User: What surface does this minibinder cover on its target, a putative HAD superfamily hydrolase from Actinomycetes?

Target: MLALFDLDNTLVDRSAAMRRWAQMLARHEGLPESAVEAIVDADGEGEMPRREFLAVVQALPGVRMSLKELQDWYMANYASCYLPDANSIQALTLLRDARWRIGVVTNGSKARTVEKLARVGLEPLIDALCVAEEFGIRKPDRRIFVEIARRCGVALDGWMIGDAPVEDICGAVRAGLRTAWVRRGRRWNEHLCRPDLEVDSVLEAAIAIVRPARAAPDRHRLQ

Starting binder: MLKITPEQLKLFQAFIEAAASGKSLDAVATGNDNLDILFDDDNAHDTNERNAESLQKVLDRLLQ

Co-folded model of the target and the binder:
Amino acid sequence: MLALFDLDNTLVDRSAAMRRWAQMLARHEGLPESAVEAIVDADGEGEMPRREFLAVVQALPGVRMSLKELQDWYMANYASCYLPDANSIQALTLLRDARWRIGVVTNGSKARTVEKLARVGLEPLIDALCVAEEFGIRKPDRRIFVEIARRCGVALDGWMIGDAPVEDICGAVRAGLRTAWVRRGRRWNEHLCRPDLEVDSVLEAAIAIVRPARAAPDRHRLQ
Amino acid sequence: MLKITPEQLKLFQAFIEAAASGKSLDAVATGNDNLDILFDDDNAHDTNERNAESLQKVLDRLLQ
Repeated sequence: MLALFDLDNTLVDRSAAMRRWAQMLARHEGLPESAVEAIVDADGEGEMPRREFLAVVQALPGVRMSLKELQDWYMANYASCYLPDANSIQALTLLRDARWRIGVVTNGSKARTVEKLARVGLEPLIDALCVAEEFGIRKPDRRIFVEIARRCGVALDGWMIGDAPVEDICGAVRAGLRTAWVRRGRRWNEHLCRPDLEVDSVLEAAIAIVRPARAAPDRHRLQ
Repeated sequence: MLKITPEQLKLFQAFIEAAASGKSLDAVATGNDNLDILFDDDNAHDTNERNAESLQKVLDRLLQ
């Protein structure tokens, strides 16, 4: 059985990590708390490309670092802002104990993904990783789901757990996977394909996935 | 402390315009070509309108 996971805002709390990074920068530069919110707005939950994001941050009032210094500072500090998540560790442990193969599939970069997984203690719990940057194909394209199943050494048959409605959920539905959407306080857009589960944590998804489905009634033999 | 100067206002307006048109934002800032070695984020989108919207939120906050 295959369990596929997105990384950011699924196995790790990217939103909290970005806020921690903004707070760290604000302290370092002597900026007011309102700068934290401006940095978070500029990031747009990662939608702005990193070089563009850093150019915007560098231009904020009170930032004294040059663009190059800010780039170096970002690369030196961003990973420390990711903290281990007990729900993620417990979820992957539960699935491994139930003999599920665990893949991580992400549209991010290889180096940053590997560093995040190591930092939060998830690396030894994952059977395979497929990163769009390395592979050249992004979610929601079916080919990246086929590839991560191949790297896990199993058929493309199981679950995708993710927070992105289109990339993770609709992509996985089209690939023939069951789906669990991590809602993060949002509502599902009824105009999109529907997930099989809506959950508040990856642990909730893992518990539901390993629970035996109610089978058609069988005659009890002895017990 | 977040008091925007007229030069910063003009710069952020140029950022918004560049984002909306798909133009590079680092070309608007006094560019540093070494930024090309940065990796994109896991969630990077290809819609210019969303990036311009994020920058408008930043500008709105700076103008408070």

Advisor: It covers a hydrophobic patch around target V56, A59 and L60, the loop from G44 to P49, and a charged region including R14, R51 and R112. Every structure and binding outcome here comes from computation rather than experiment. Each design makes swaps in the template, the best binder so far.

User: How do N32->Y, L55->F and K57->R together affect the binder?

Advisor: This design probably underperforms the template by far. Binder L55 lies against target M48 and V56, K57 meets target D41, and N32 has no steady partner. The variant cannot be placed reliably, and no single swap can be blamed.

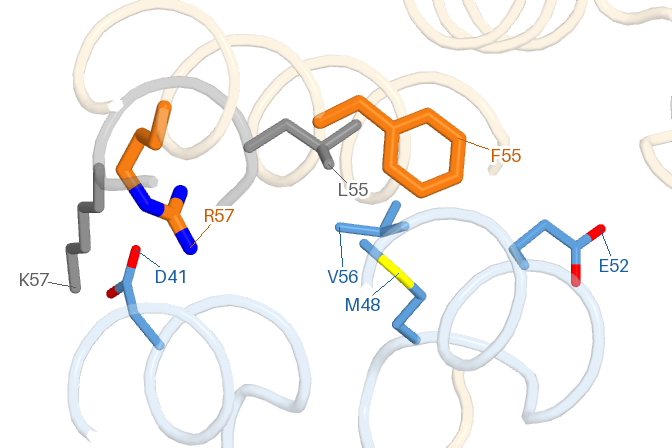
L55->F and K57->R near target D41, M48, E52 and V56, with old side chains gray, new ones orange and target residues blue. Each close-up shows one of several predicted models, with close polar atoms joined by dashes; the text follows the consensus of the predictions, so the two can differ.

User: What does D42->G do to the strength of the complex?

Advisor: Nothing notable is predicted. Glycine gives up a salt bridge to target K116 but removes a negative charge beside target D8, so the effects may cancel.

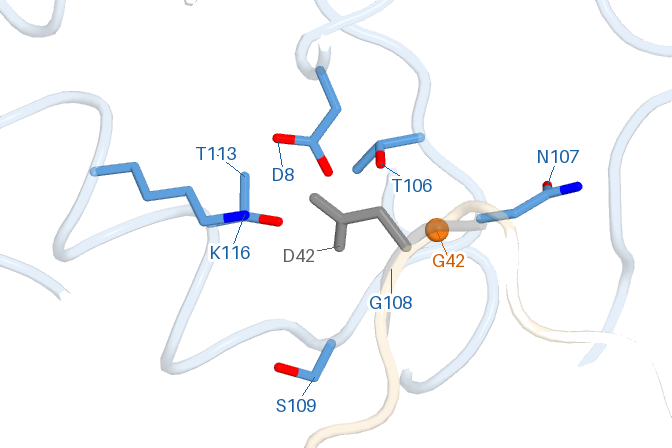
D42->G near target D8, G108 and K116.

User: Does L35->F give the target a stronger partner?

Advisor: No, an equivalent one is expected. Leucine contacts target R51, L67 and Q71, while phenylalanine keeps only R51. New contacts from binder L11 and L25 may compensate.

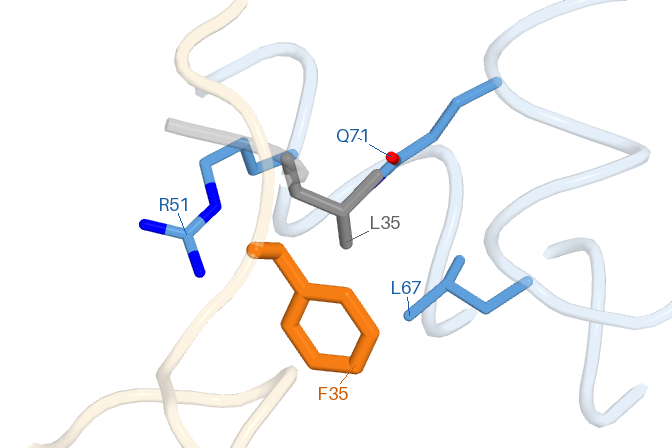
L35->F near target R51, L67 and Q71.

User: Does S24->K bring about stronger binding?

Advisor: No, predicted binding matches the template. Serine only grazes target E52, and lysine puts a positive charge near target R51 at no apparent cost.

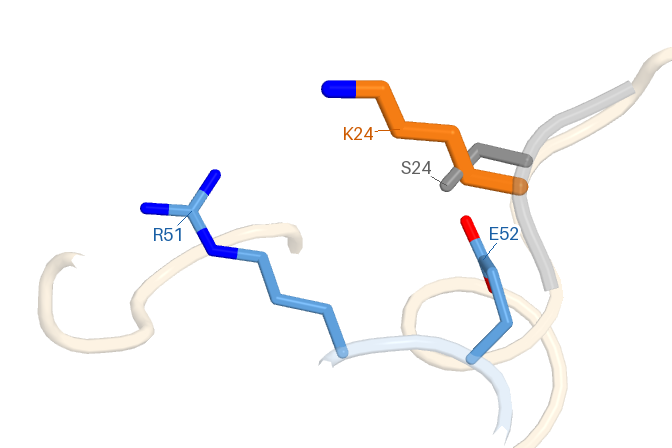
S24->K near target R51 and E52.

User: Would L11->M strengthen the binder's grip?

Advisor: No, modelled binding stays roughly where it is. Either side chain on the binder's first helix just brushes target A59.

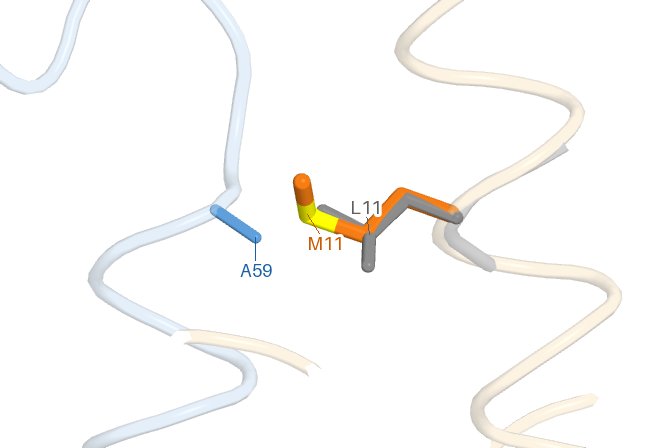
L11->M near target A59.

User: Would L25->I make a stronger or weaker candidate?

Advisor: Weaker, the prediction suggests. L25, in the binder's second helix, rests against target E52 and hydrogen bonds to it through the backbone. Isoleucine branches closer to the backbone and may fit poorly, but the variant's placement is too uncertain to tell.

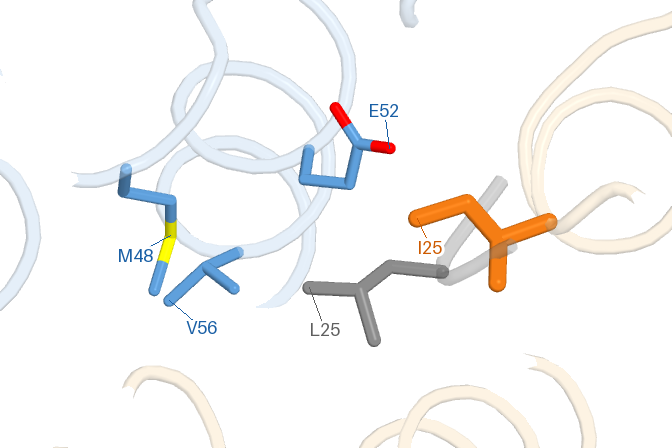
L25->I near target M48, E52 and V56.

User: How does D42->E compare with the template?

Advisor: It probably outperforms it by a wide margin, and becomes the template. Aspartate sits by target D8, G108 and K116, whereas the longer glutamate has no steady partner. The binder shifts, with S24 and L38 gaining contact with target E52, and L25 with target M48, while other contacts go. The contacts at the swap itself do not explain the gain.

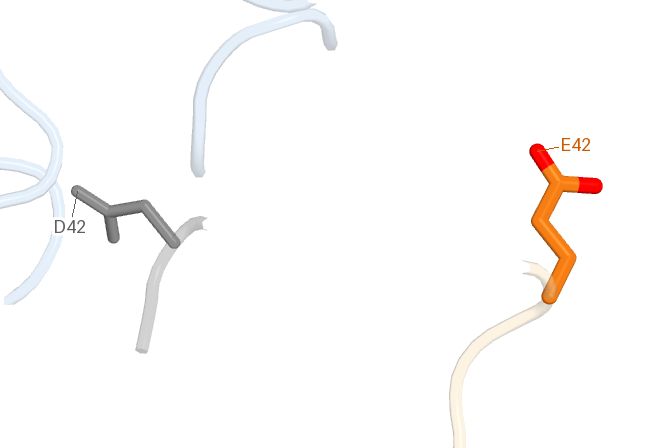
D42->E, with the old binder laid onto the new pose.

User: What does D26->V do to the complex?

Advisor: It greatly weakens predicted binding. Valine still touches target R51 and keeps the backbone hydrogen bond to target E52, but cannot form aspartate's salt bridge with R51. That loss may matter in this template, though the binder also shifts and loses other contacts with E52.

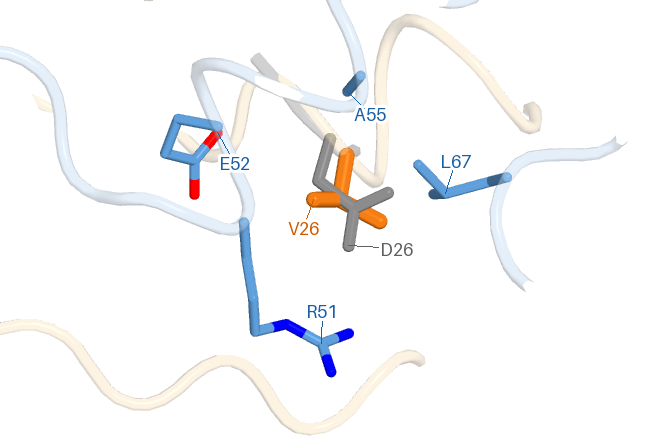
D26->V near target R51 and E52.

User: Do D26->V, F39->D and D46->A together give the target a stronger partner?

Advisor: Yes, a stronger one is predicted, and all three enter the template. V26 again lacks the salt bridge but reaches target L67. In the binder's long loop, F39's contact with target P49 gives way to hydrogen bonds from D39 to target S109 and, through the backbone, R112. A46 meets target E47, where D46 has no steady contact.

As the binder shifts, its D33 forms a salt bridge with target R51, and its L35 backbone bonds to that arginine too. This may make valine tolerable, but no swap earns the credit alone.

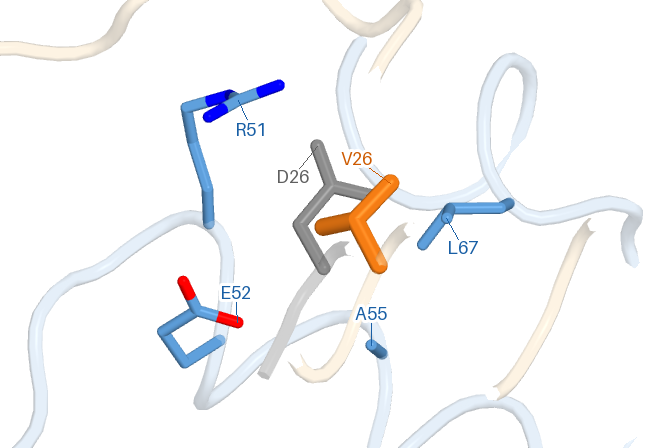
D26->V near target R51, E52, A55 and L67.

User: Does D39->S bring about stronger binding?

Advisor: No, computed binding is about equal. Serine trades the hydrogen bond to target S109 for one to target E133, whose charge may repel aspartate. Either small polar residue seems to serve.

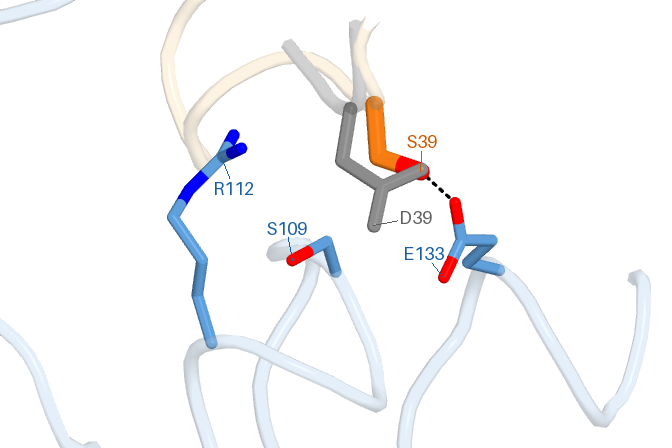
D39->S near target S109, R112 and E133.

User: Would S24->K strengthen this template's grip?

Advisor: No, the predicted grip is much weaker. Both residues only skim target E52, but binder D33 and L35 lose their bonds to target R51, suggesting an indirect cost.

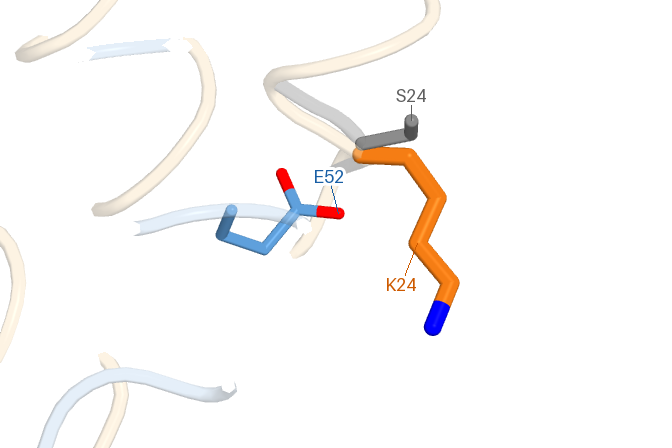
S24->K near target E52.

User: Would binder D41->I make a stronger or weaker candidate?

Advisor: Far weaker, by prediction. This loop aspartate forms a salt bridge with target R14 and touches target G46, while isoleucine merely grazes target N107, G108 and S109. Binder E42 picks up R14, apparently without making up for the loss in this polar site.

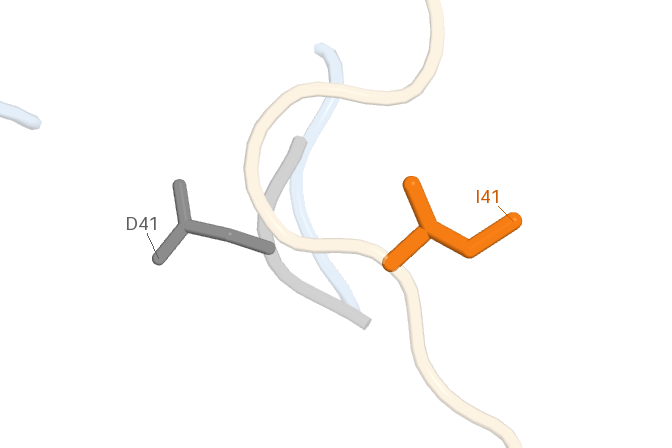
Binder D41->I, with the old binder laid onto the new pose.

User: How does S54->I affect the binder?

Advisor: It probably outperforms the template, and is carried forward. Serine, on the binder's third helix, hardly reaches the target, while isoleucine nestles against target A42, G44 and M48. The larger hydrophobic side chain plausibly fills spare room there.

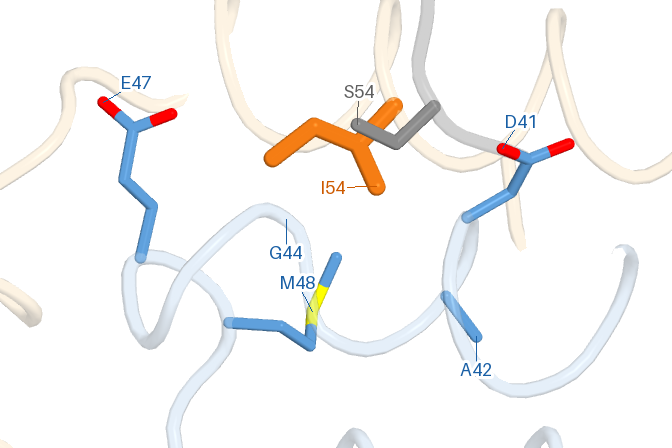
S54->I near target A42, G44 and M48.

User: What does S24->K do to the complex now?

Advisor: It is expected to weaken it. Serine's faint contact with target E52 gives way to a positive charge near target R51, and binder L35 and D36 lose their backbone hydrogen bonds to that arginine. Since the starting binder tolerates lysine, disturbed loop bonds seem a likelier cause than repulsion alone.

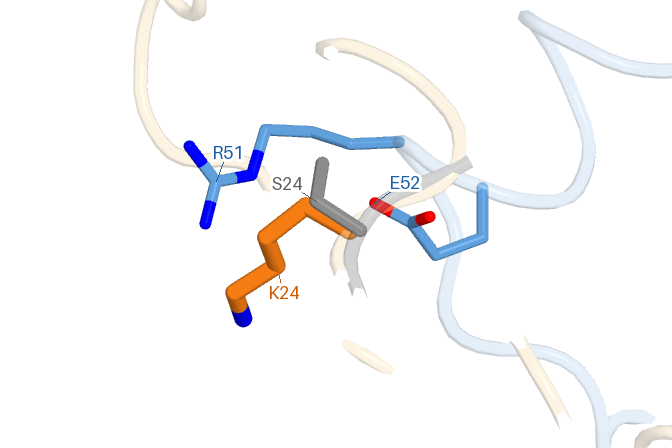
S24->K near target R51 and E52.

User: Does L35->A give the target a stronger partner?

Advisor: No, an equivalent one is predicted. Alanine stops packing against target R51 and Q71 but keeps target L67 and the backbone bond to R51. Side chain size seems to matter little here.

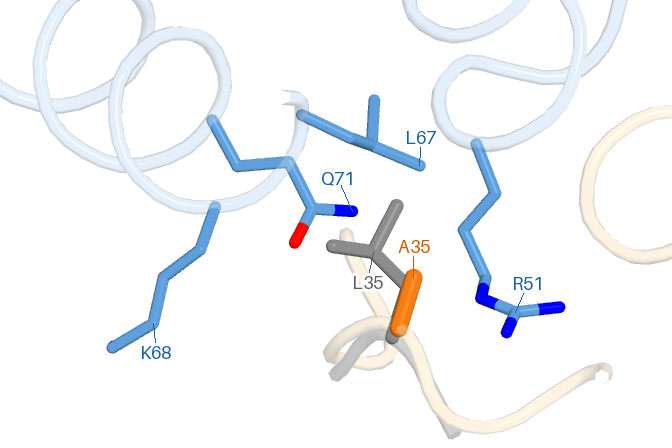
L35->A near target R51, L67 and Q71.

User: Which design is best overall?

Advisor: The one carrying D26->V, F39->D, D42->E, D46->A and S54->I. It is predicted to bind far better than the start, with a confidently modelled interface.

Its sequence: MLKITPEQLKLFQAFIEAAASGKSLVAVATGNDNLDILDDDENAHATNERNAEILQKVLDRLLQ

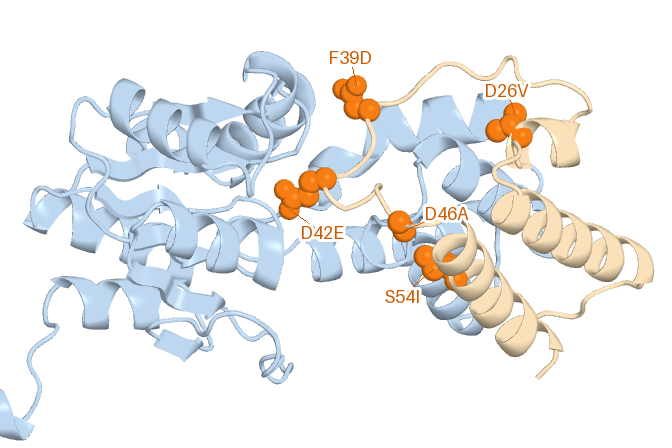
The final complex, with the target pale blue, the binder pale orange and side chains that differ from the start as orange spheres.

User: What does this target want from a binder?

Advisor: The predictions favor hydrophobic helix faces alongside a polar loop. Binder F12 and F15 cover target V56 and A59, while binder I54 and L55 meet target M48. Nearby, binder R50 pairs with target E47, and binder K57 and R61 with target D41.

In the binder's loop, they favor aspartate at 41 for target R14, aspartate or serine at 39 beside target S109, and glutamate at 42, which in the final complex reaches target N107 and R138. Target R51 seems to need an acidic partner, either binder D26 or D33. Binder positions 11 and 35 tolerate the hydrophobic alternatives tried.

The predictions argue against isoleucine at binder 25 or 41, D26->V by itself, the combination of N32->Y, L55->F and K57->R, and lysine at 24 once the binder's loop bonds to target R51.